Researcher: The target is a DUF7673 family protein from an unclassified Thioalkalivibrio, with this sequence: MNPATLEALNQLADAAESPTGQGRHVRLFLLGLFNGQEFPFDLTRLRVIDPDLQVAALRVLAFDMRSGTEIDHWISGGAERLARWVRLEIHSQP
The starting binder is an antibody Fv: VH: DVQLQESGPSLVKPSQTLSLTCSVTGDSISSGVWSWIRKFPGNRLEYMGYVYRNDITEYNPSLKSRISITRDTSKNQYYLDLNSVTTEDTATYYCANSYFTYWGQGTLVTVSA VL: DIVLTQSPATLSVTPGNSVSLSCRASQSVLDFLHWYQQKSHESPRLLIKFANQLESGIPSRFSGSGSGTDFTLSINSVETEDFGMYFCQQDYDENVTFGGGTKLEIK

Folding the sequences together gives this model.
Amino acid sequence: MNPATLEALNQLADAAESPTGQGRHVRLFLLGLFNGQEFPFDLTRLRVIDPDLQVAALRVLAFDMRSGTEIDHWISGGAERLARWVRLEIHSQP
Amino acid sequence: DVQLQESGPSLVKPSQTLSLTCSVTGDSISSGVWSWIRKFPGNRLEYMGYVYRNDITEYNPSLKSRISITRDTSKNQYYLDLNSVTTEDTATYYCANSYFTYWGQGTLVTVSA
Amino acid sequence: DIVLTQSPATLSVTPGNSVSLSCRASQSVLDFLHWYQQKSHESPRLLIKFANQLESGIPSRFSGSGSGTDFTLSINSVETEDFGMYFCQQDYDENVTFGGGTKLEIK
């Protein structure tokens, strides 16, 4: 992963920790990249996040389309953060 | 305000290891991505690699057998070691942040017998 | 690696005239193409990010255009402080690469 994409992923991961609506949109984006079968992502969520997070999402998506490496390898806190986010979103699904 | 500054020897003999230090102020290197870039005579720029948290590194494949990038978070410094240098490694070496928005001043290293 | 080919290698201009610098990528980099200026004895300075977004603090006479494989940096009414090297850089793929540069010099 190039340095700009890695920084973008860190920005998204940090935003995903926020209990805000924006935090949830970013969390669902990252979960969708990690496990799109379990967490299908509504692309319109990206319309309502901050512009710098929109750019970060595009960088990470471009990497994910080319790479065979899962994003959990690169996320700060790794599998433990993803597992916590999974529990958070399973609890809030209708 | 982030500032980066390279330091190290300006002259290295062939076959030796080129060793440089980047000192960072205004941000902690314990987080983020910290890169090395070099500019050859004739103005060709080459990305060399980075160090990241938990000492994760990625290197330009052309350098992978010779390069090491390390850090010391207690000094807020990160380092470049380039082994087995030749005259073709003569360049100005820069440290830079992840988006290349902040660069050090650059340090010229000449590899000469 | 994605090769960035900059042209011309050297461009001579009289201050007050406008110029355009070309960067061509060997494959699409979408908009992940950035422009830097480097004056003599200085570090590179980011001018344009994402092909056309002017970096904060950069004069409005600088602009960028293009996407995919063909990119242009334009300088409207060149000033004497603009002379130096100009580089394009891509971070679309895993191997960050730079163009060979264009030297902008006084005519």
Where do they meet?

Modeller: The site is mostly helical, covering the target's N-terminal stretch from Met1 to Asp14, a face from Val55 to Arg66, and residues around Trp74 and Ser76. I mark binder residues HC or LC, for heavy or light chain, numbered sequentially along each. Unmarked residues are the target's. Every structure and binding effect here is computed, not measured.

Researcher: Does the first trial, HC S98W with LC F50Q, damage the interface?

Modeller: Yes, predicted binding suffers. HC Ser98 in CDR-H3 rests against Glu7, and LC Phe50 in CDR-L2 covers Val55 and Arg59. The variant has no reliable pose. Crowding from tryptophan or loss of the phenyl ring could be responsible, but the pair doesn't separate them.

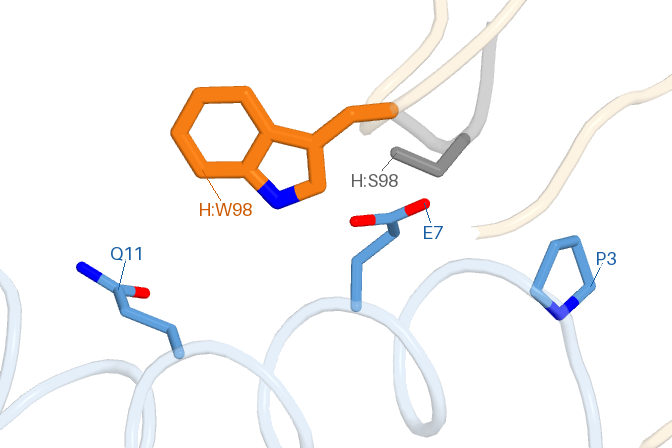
HC S98W near Pro3, Glu7 and Gln11, with the old side chain gray, the new one orange and target residues blue. In every panel, a dashed line is a polar contact in that particular model; some don't hold up in repeat predictions, and the text doesn't count them.

Researcher: What's the verdict on HC S98K?

Modeller: Unfavorable, with far weaker predicted binding. Lysine might seem a natural partner for Glu7, but no trustworthy pose emerges. I suspect there is too little room for a long side chain.

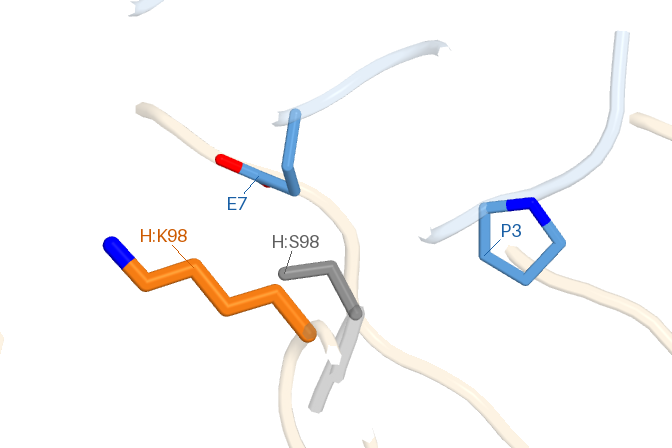
HC S98K with Pro3 and Glu7.

Researcher: Summarise the consequence of HC Y50R.

Modeller: Greatly reduced binding is predicted. This CDR-H2 tyrosine hydrogen-bonds to the Met1 backbone and lies against Asn2, Pro3 and Leu6. The arginine variant can't be placed with confidence, perhaps because a flexible, charged chain replaces a ring poorly on that largely nonpolar patch.

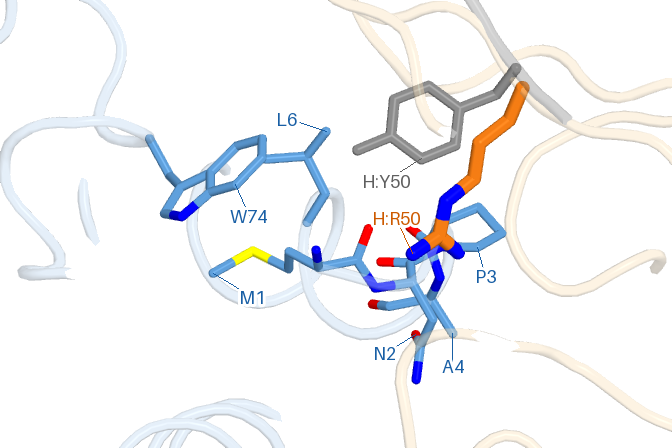
HC Y50R, overlaid on the earlier design's pose, with Met1, Asn2, Pro3 and Leu6.

Researcher: Suppose HC R53I were introduced. What would happen?

Modeller: Probably little change in binding, so the baseline, our best design so far, stays. In CDR-H2, HC Arg53 hydrogen-bonds to Ser76 and the Ile75 backbone. Isoleucine keeps only the packing against Ser76, which suggests those bonds contribute little.

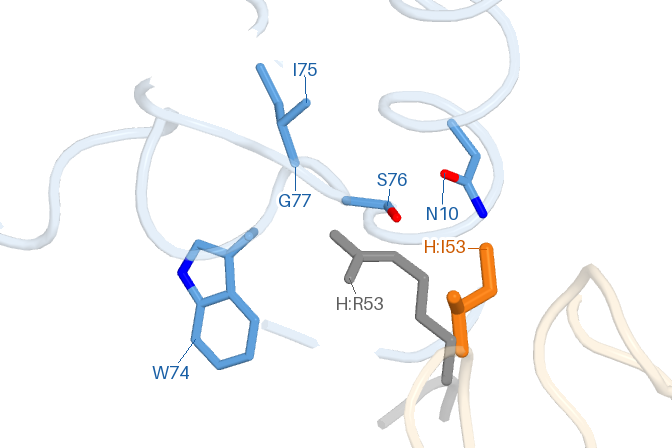
HC R53I with Trp74, Ile75 and Ser76.

Researcher: In which direction does LC Y92K push binding?

Modeller: Sharply downward, in the prediction. LC Tyr92 in CDR-L3 leans on Arg66 and hydrogen-bonds to it through its own backbone. Lysine leaves the pose uncertain, plausibly because it removes the ring and brings positive charge toward an arginine.

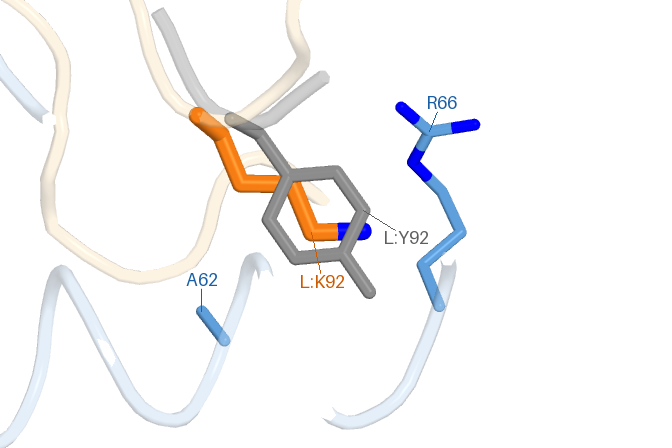
LC Y92K with Ala62 and Arg66.

Researcher: Evaluate LC E94D: better, worse or equivalent?

Modeller: A better predicted binder, and the new baseline. In CDR-L3, aspartate keeps glutamate's salt bridge to Arg66 and its hydrogen bond to the Met1 backbone. It gives up the bond to Asn2 and the packing on Met1 and Phe63, while HC Tyr99 gains packing on Gln11. The shorter acid may let the binder settle better, though the contacts don't fully explain the gain.

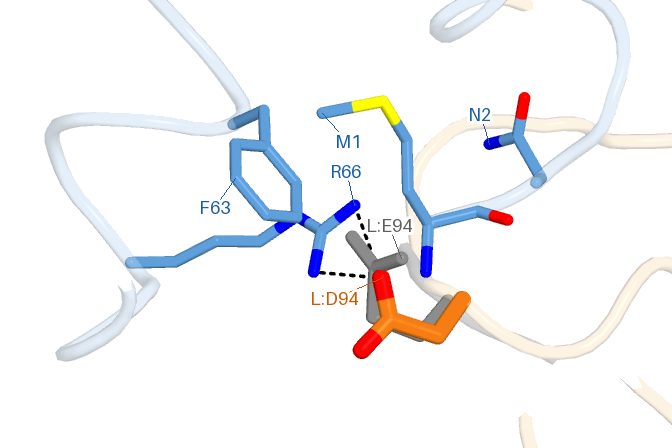
LC E94D with Met1, Asn2, Phe63 and Arg66.

Researcher: Does HC Y52R damage the interface?

Modeller: Yes, binding likely suffers. This CDR-H2 tyrosine touches Leu6 and hydrogen-bonds to Asn10, whereas arginine keeps only Leu6. HC Val33 also loses contact with Glu7, and LC Val96 with Pro3, so the ring may help seat its surroundings.

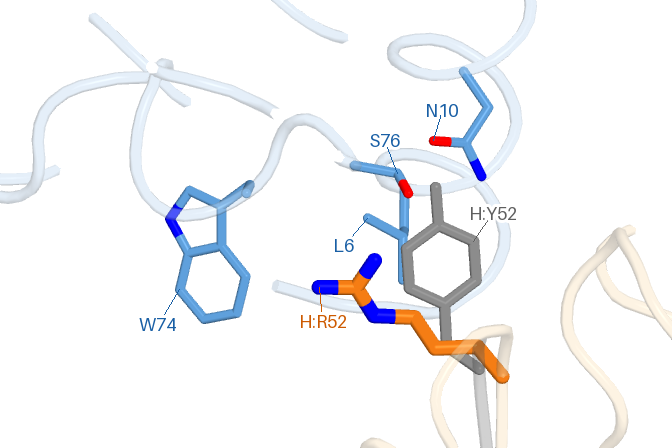
HC Y52R with Leu6 and Asn10.

Researcher: What's the verdict on HC Y99R?

Modeller: Unfavorable, as modelled binding weakens. In the baseline, this CDR-H3 tyrosine nestles among Ala4, Glu7, Gln11 and Arg59, hydrogen-bonding to Gln11 and the Ala8 backbone. Arginine retains just the Gln11 bond, apparently unable to match the ring's broad fit.

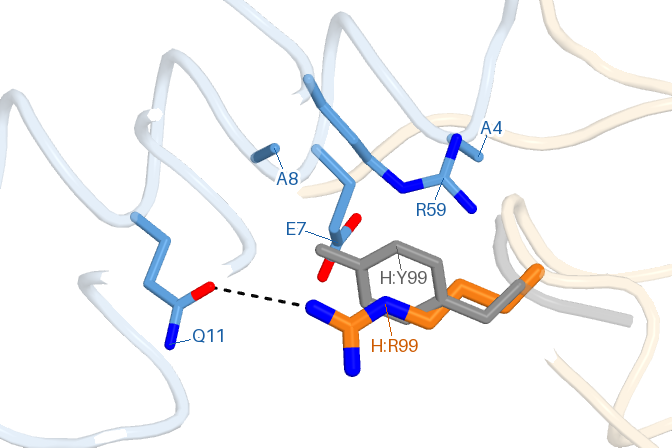
HC Y99R with Ala4, Glu7, Ala8, Gln11 and Arg59.

Researcher: Summarise the consequence of LC Y92R.

Modeller: Reduced binding is expected. The backbone bond to Arg66 survives, but a nearby positive charge replaces tyrosine's packing, and HC Tyr99 loses its packing on Gln11. Together with the lysine trial, this suggests Arg66 prefers a ring here to another cation.

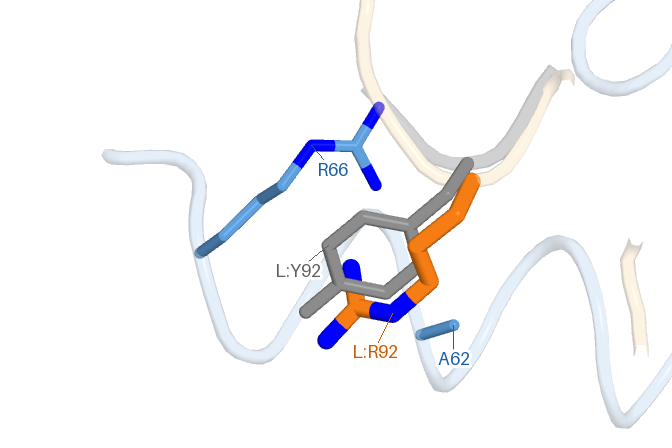
LC Y92R with Ala62 and Arg66.

Researcher: Suppose LC D94G were introduced. What then?

Modeller: Binding would probably weaken greatly. Glycine removes the carboxylate that pairs with Arg66, and no dependable pose remains to show whether the Met1 bond survives. The lost charge is a likely cause, and a looser loop may contribute.

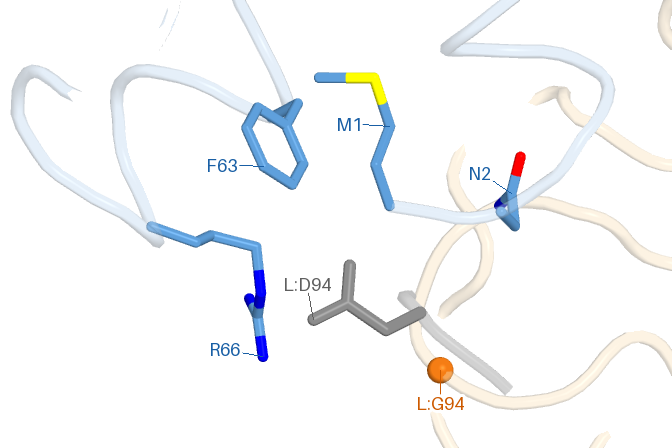
LC D94G with Met1, Asn2, Phe63 and Arg66.

Researcher: In which direction does LC D94W push binding?

Modeller: Far downward, by prediction. Tryptophan loses the salt bridge and the Met1 bond, and only grazes Met1, Asn2 and Phe63. HC Tyr52 gains a hydrogen bond to the Trp74 backbone, but HC Val33 loses packing on Glu7, and HC Tyr99 on Gln11. Bulk seems no substitute for an acid.

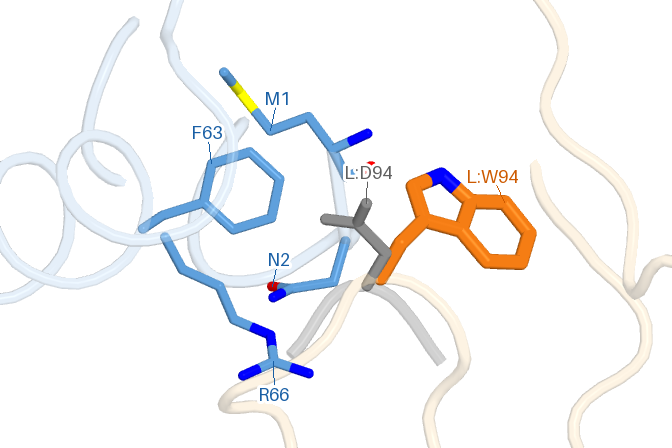
LC D94W with Met1, Asn2, Phe63 and Arg66.

Researcher: Evaluate HC Y50S: better, worse or equivalent?

Modeller: A much worse predicted binder, with no convincing pose. Serine keeps a hydroxyl, but probably can't reach the Met1 backbone or cover Pro3 and Leu6. With arginine also faring badly, tyrosine's shape and reach seem to matter.

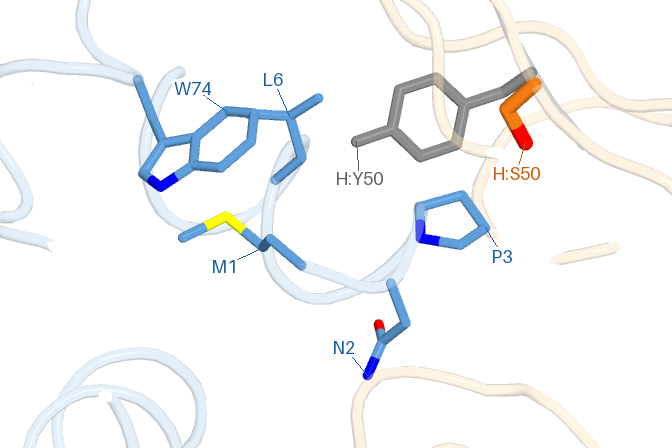
HC Y50S with Met1, Asn2, Pro3 and Leu6.

Researcher: Does HC S98A damage the interface?

Modeller: No, it likely benefits binding, and it joins LC E94D in the baseline. Alanine keeps serine's contact with Glu7 and adds Pro3. The backbones of HC Ser31 and HC Val33 gain hydrogen bonds to Asn10 and Glu7, respectively, and HC Arg53 forms a salt bridge with Asp14. A small nonpolar side chain may let the heavy chain sit more snugly, which fits the poorer results with lysine and the tryptophan-containing pair.

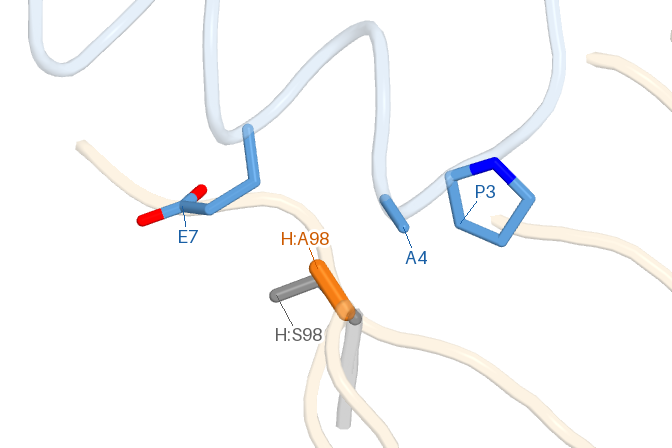
HC S98A with Pro3, Ala4 and Glu7.

Researcher: What's the verdict on LC D93R?

Modeller: Unfavorable, with weaker computed binding. This CDR-L3 position hydrogen-bonds to Asn2 through its backbone both before and after. Arginine adds positive charge near Arg66, so repulsion is the likely cost.

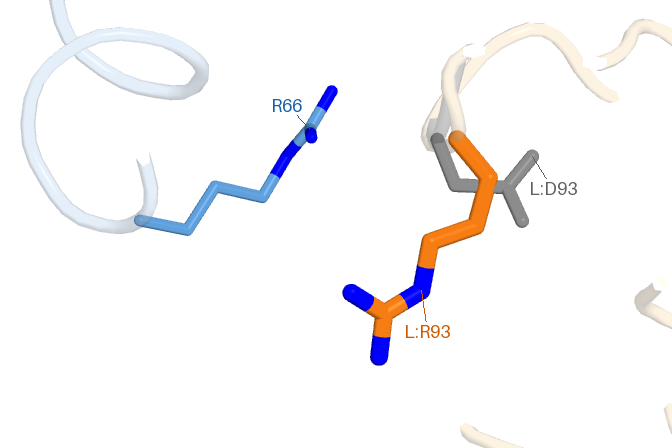
LC D93R with Arg66.

Researcher: Summarise the consequence of HC Y52F with LC D93G.

Modeller: Enhanced binding is predicted, and both mutations enter the baseline. Phenylalanine still lies against Leu6 and Asn10, without tyrosine's hydrogen bond to Asn10. Glycine preserves the backbone bond to Asn2. Nearby, LC Asp91 picks up packing on Ala4, while HC Ser31 loses its Asn10 bond. Neither mutation can be credited alone, but the hydroxyl and the aspartate side chain appear dispensable together.

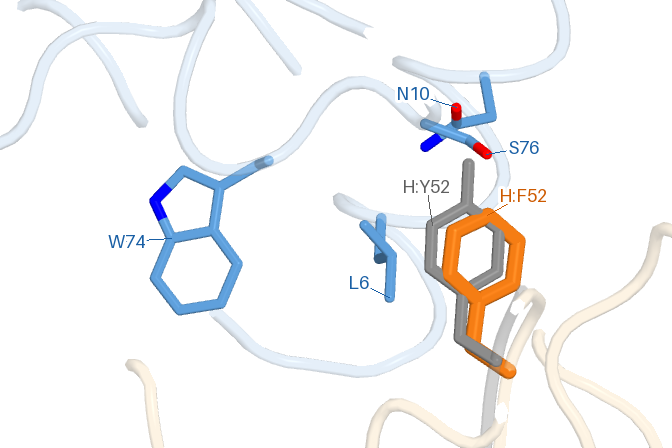
HC Y52F with Leu6 and Asn10.

Researcher: Suppose HC G32N and LC D91S were introduced together. What would happen?

Modeller: Binding would probably weaken a great deal, so the baseline stays. In CDR-H1, asparagine packs against and hydrogen-bonds to Glu7, which glycine hardly reaches. In CDR-L3, serine keeps the backbone bond to Asn2 but loses the Ala4 packing and trades the Arg59 salt bridge for a hydrogen bond. The lost charge pair may be the cost, though asparagine could also strain its loop.

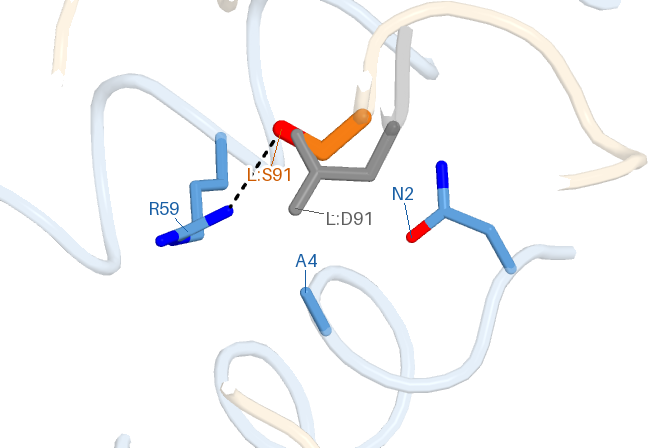
LC D91S with Asn2, Ala4 and Arg59.

Researcher: Which design is best overall?

Modeller: The one carrying HC Y52F, HC S98A, LC D93G and LC E94D. It is predicted to bind far better than the start, with a confidently modelled interface. Its sequence is: VH: DVQLQESGPSLVKPSQTLSLTCSVTGDSISSGVWSWIRKFPGNRLEYMGYVFRNDITEYNPSLKSRISITRDTSKNQYYLDLNSVTTEDTATYYCANAYFTYWGQGTLVTVSA VL: DIVLTQSPATLSVTPGNSVSLSCRASQSVLDFLHWYQQKSHESPRLLIKFANQLESGIPSRFSGSGSGTDFTLSINSVETEDFGMYFCQQDYGDNVTFGGGTKLEIK

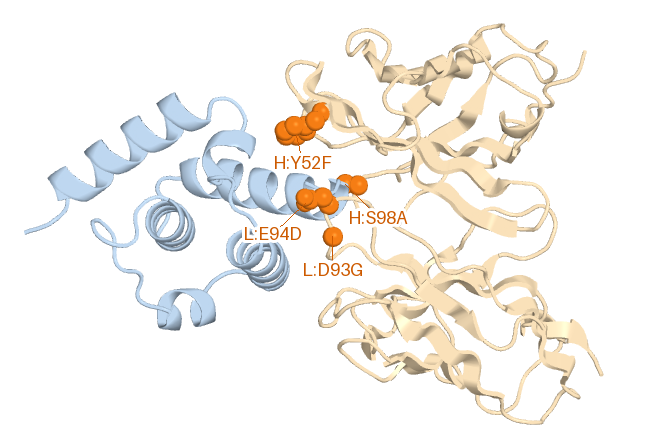
The whole final complex, with the target pale blue, the binder pale orange and side chains that differ from the start as orange spheres.

Researcher: What does this target want from a binder?

Modeller: The predictions favor aromatic rings along its N-terminal helix: tyrosine at HC 50 over Pro3 and Leu6, a ring at HC 52 against Leu6 and Asn10, and tyrosine at HC 99 between Ala4, Gln11 and Arg59. Beside Glu7, HC 98 does best with a small, nonpolar alanine.

Around the target's arginines, they favor an acid at LC 94, preferably aspartate, and tyrosine at LC 92, both facing Arg66. Keeping LC Asp91 opposite Arg59 looks prudent, though it changes only in a paired trial. LC 93 binds through its backbone and accepts glycine, at least alongside HC Y52F, while HC 53 tolerates isoleucine in the starting design.

They disfavor positive charge near Arg66, loss of the acid at LC 94, long side chains at HC 98, and trading the interface's aromatic rings for charged or small residues.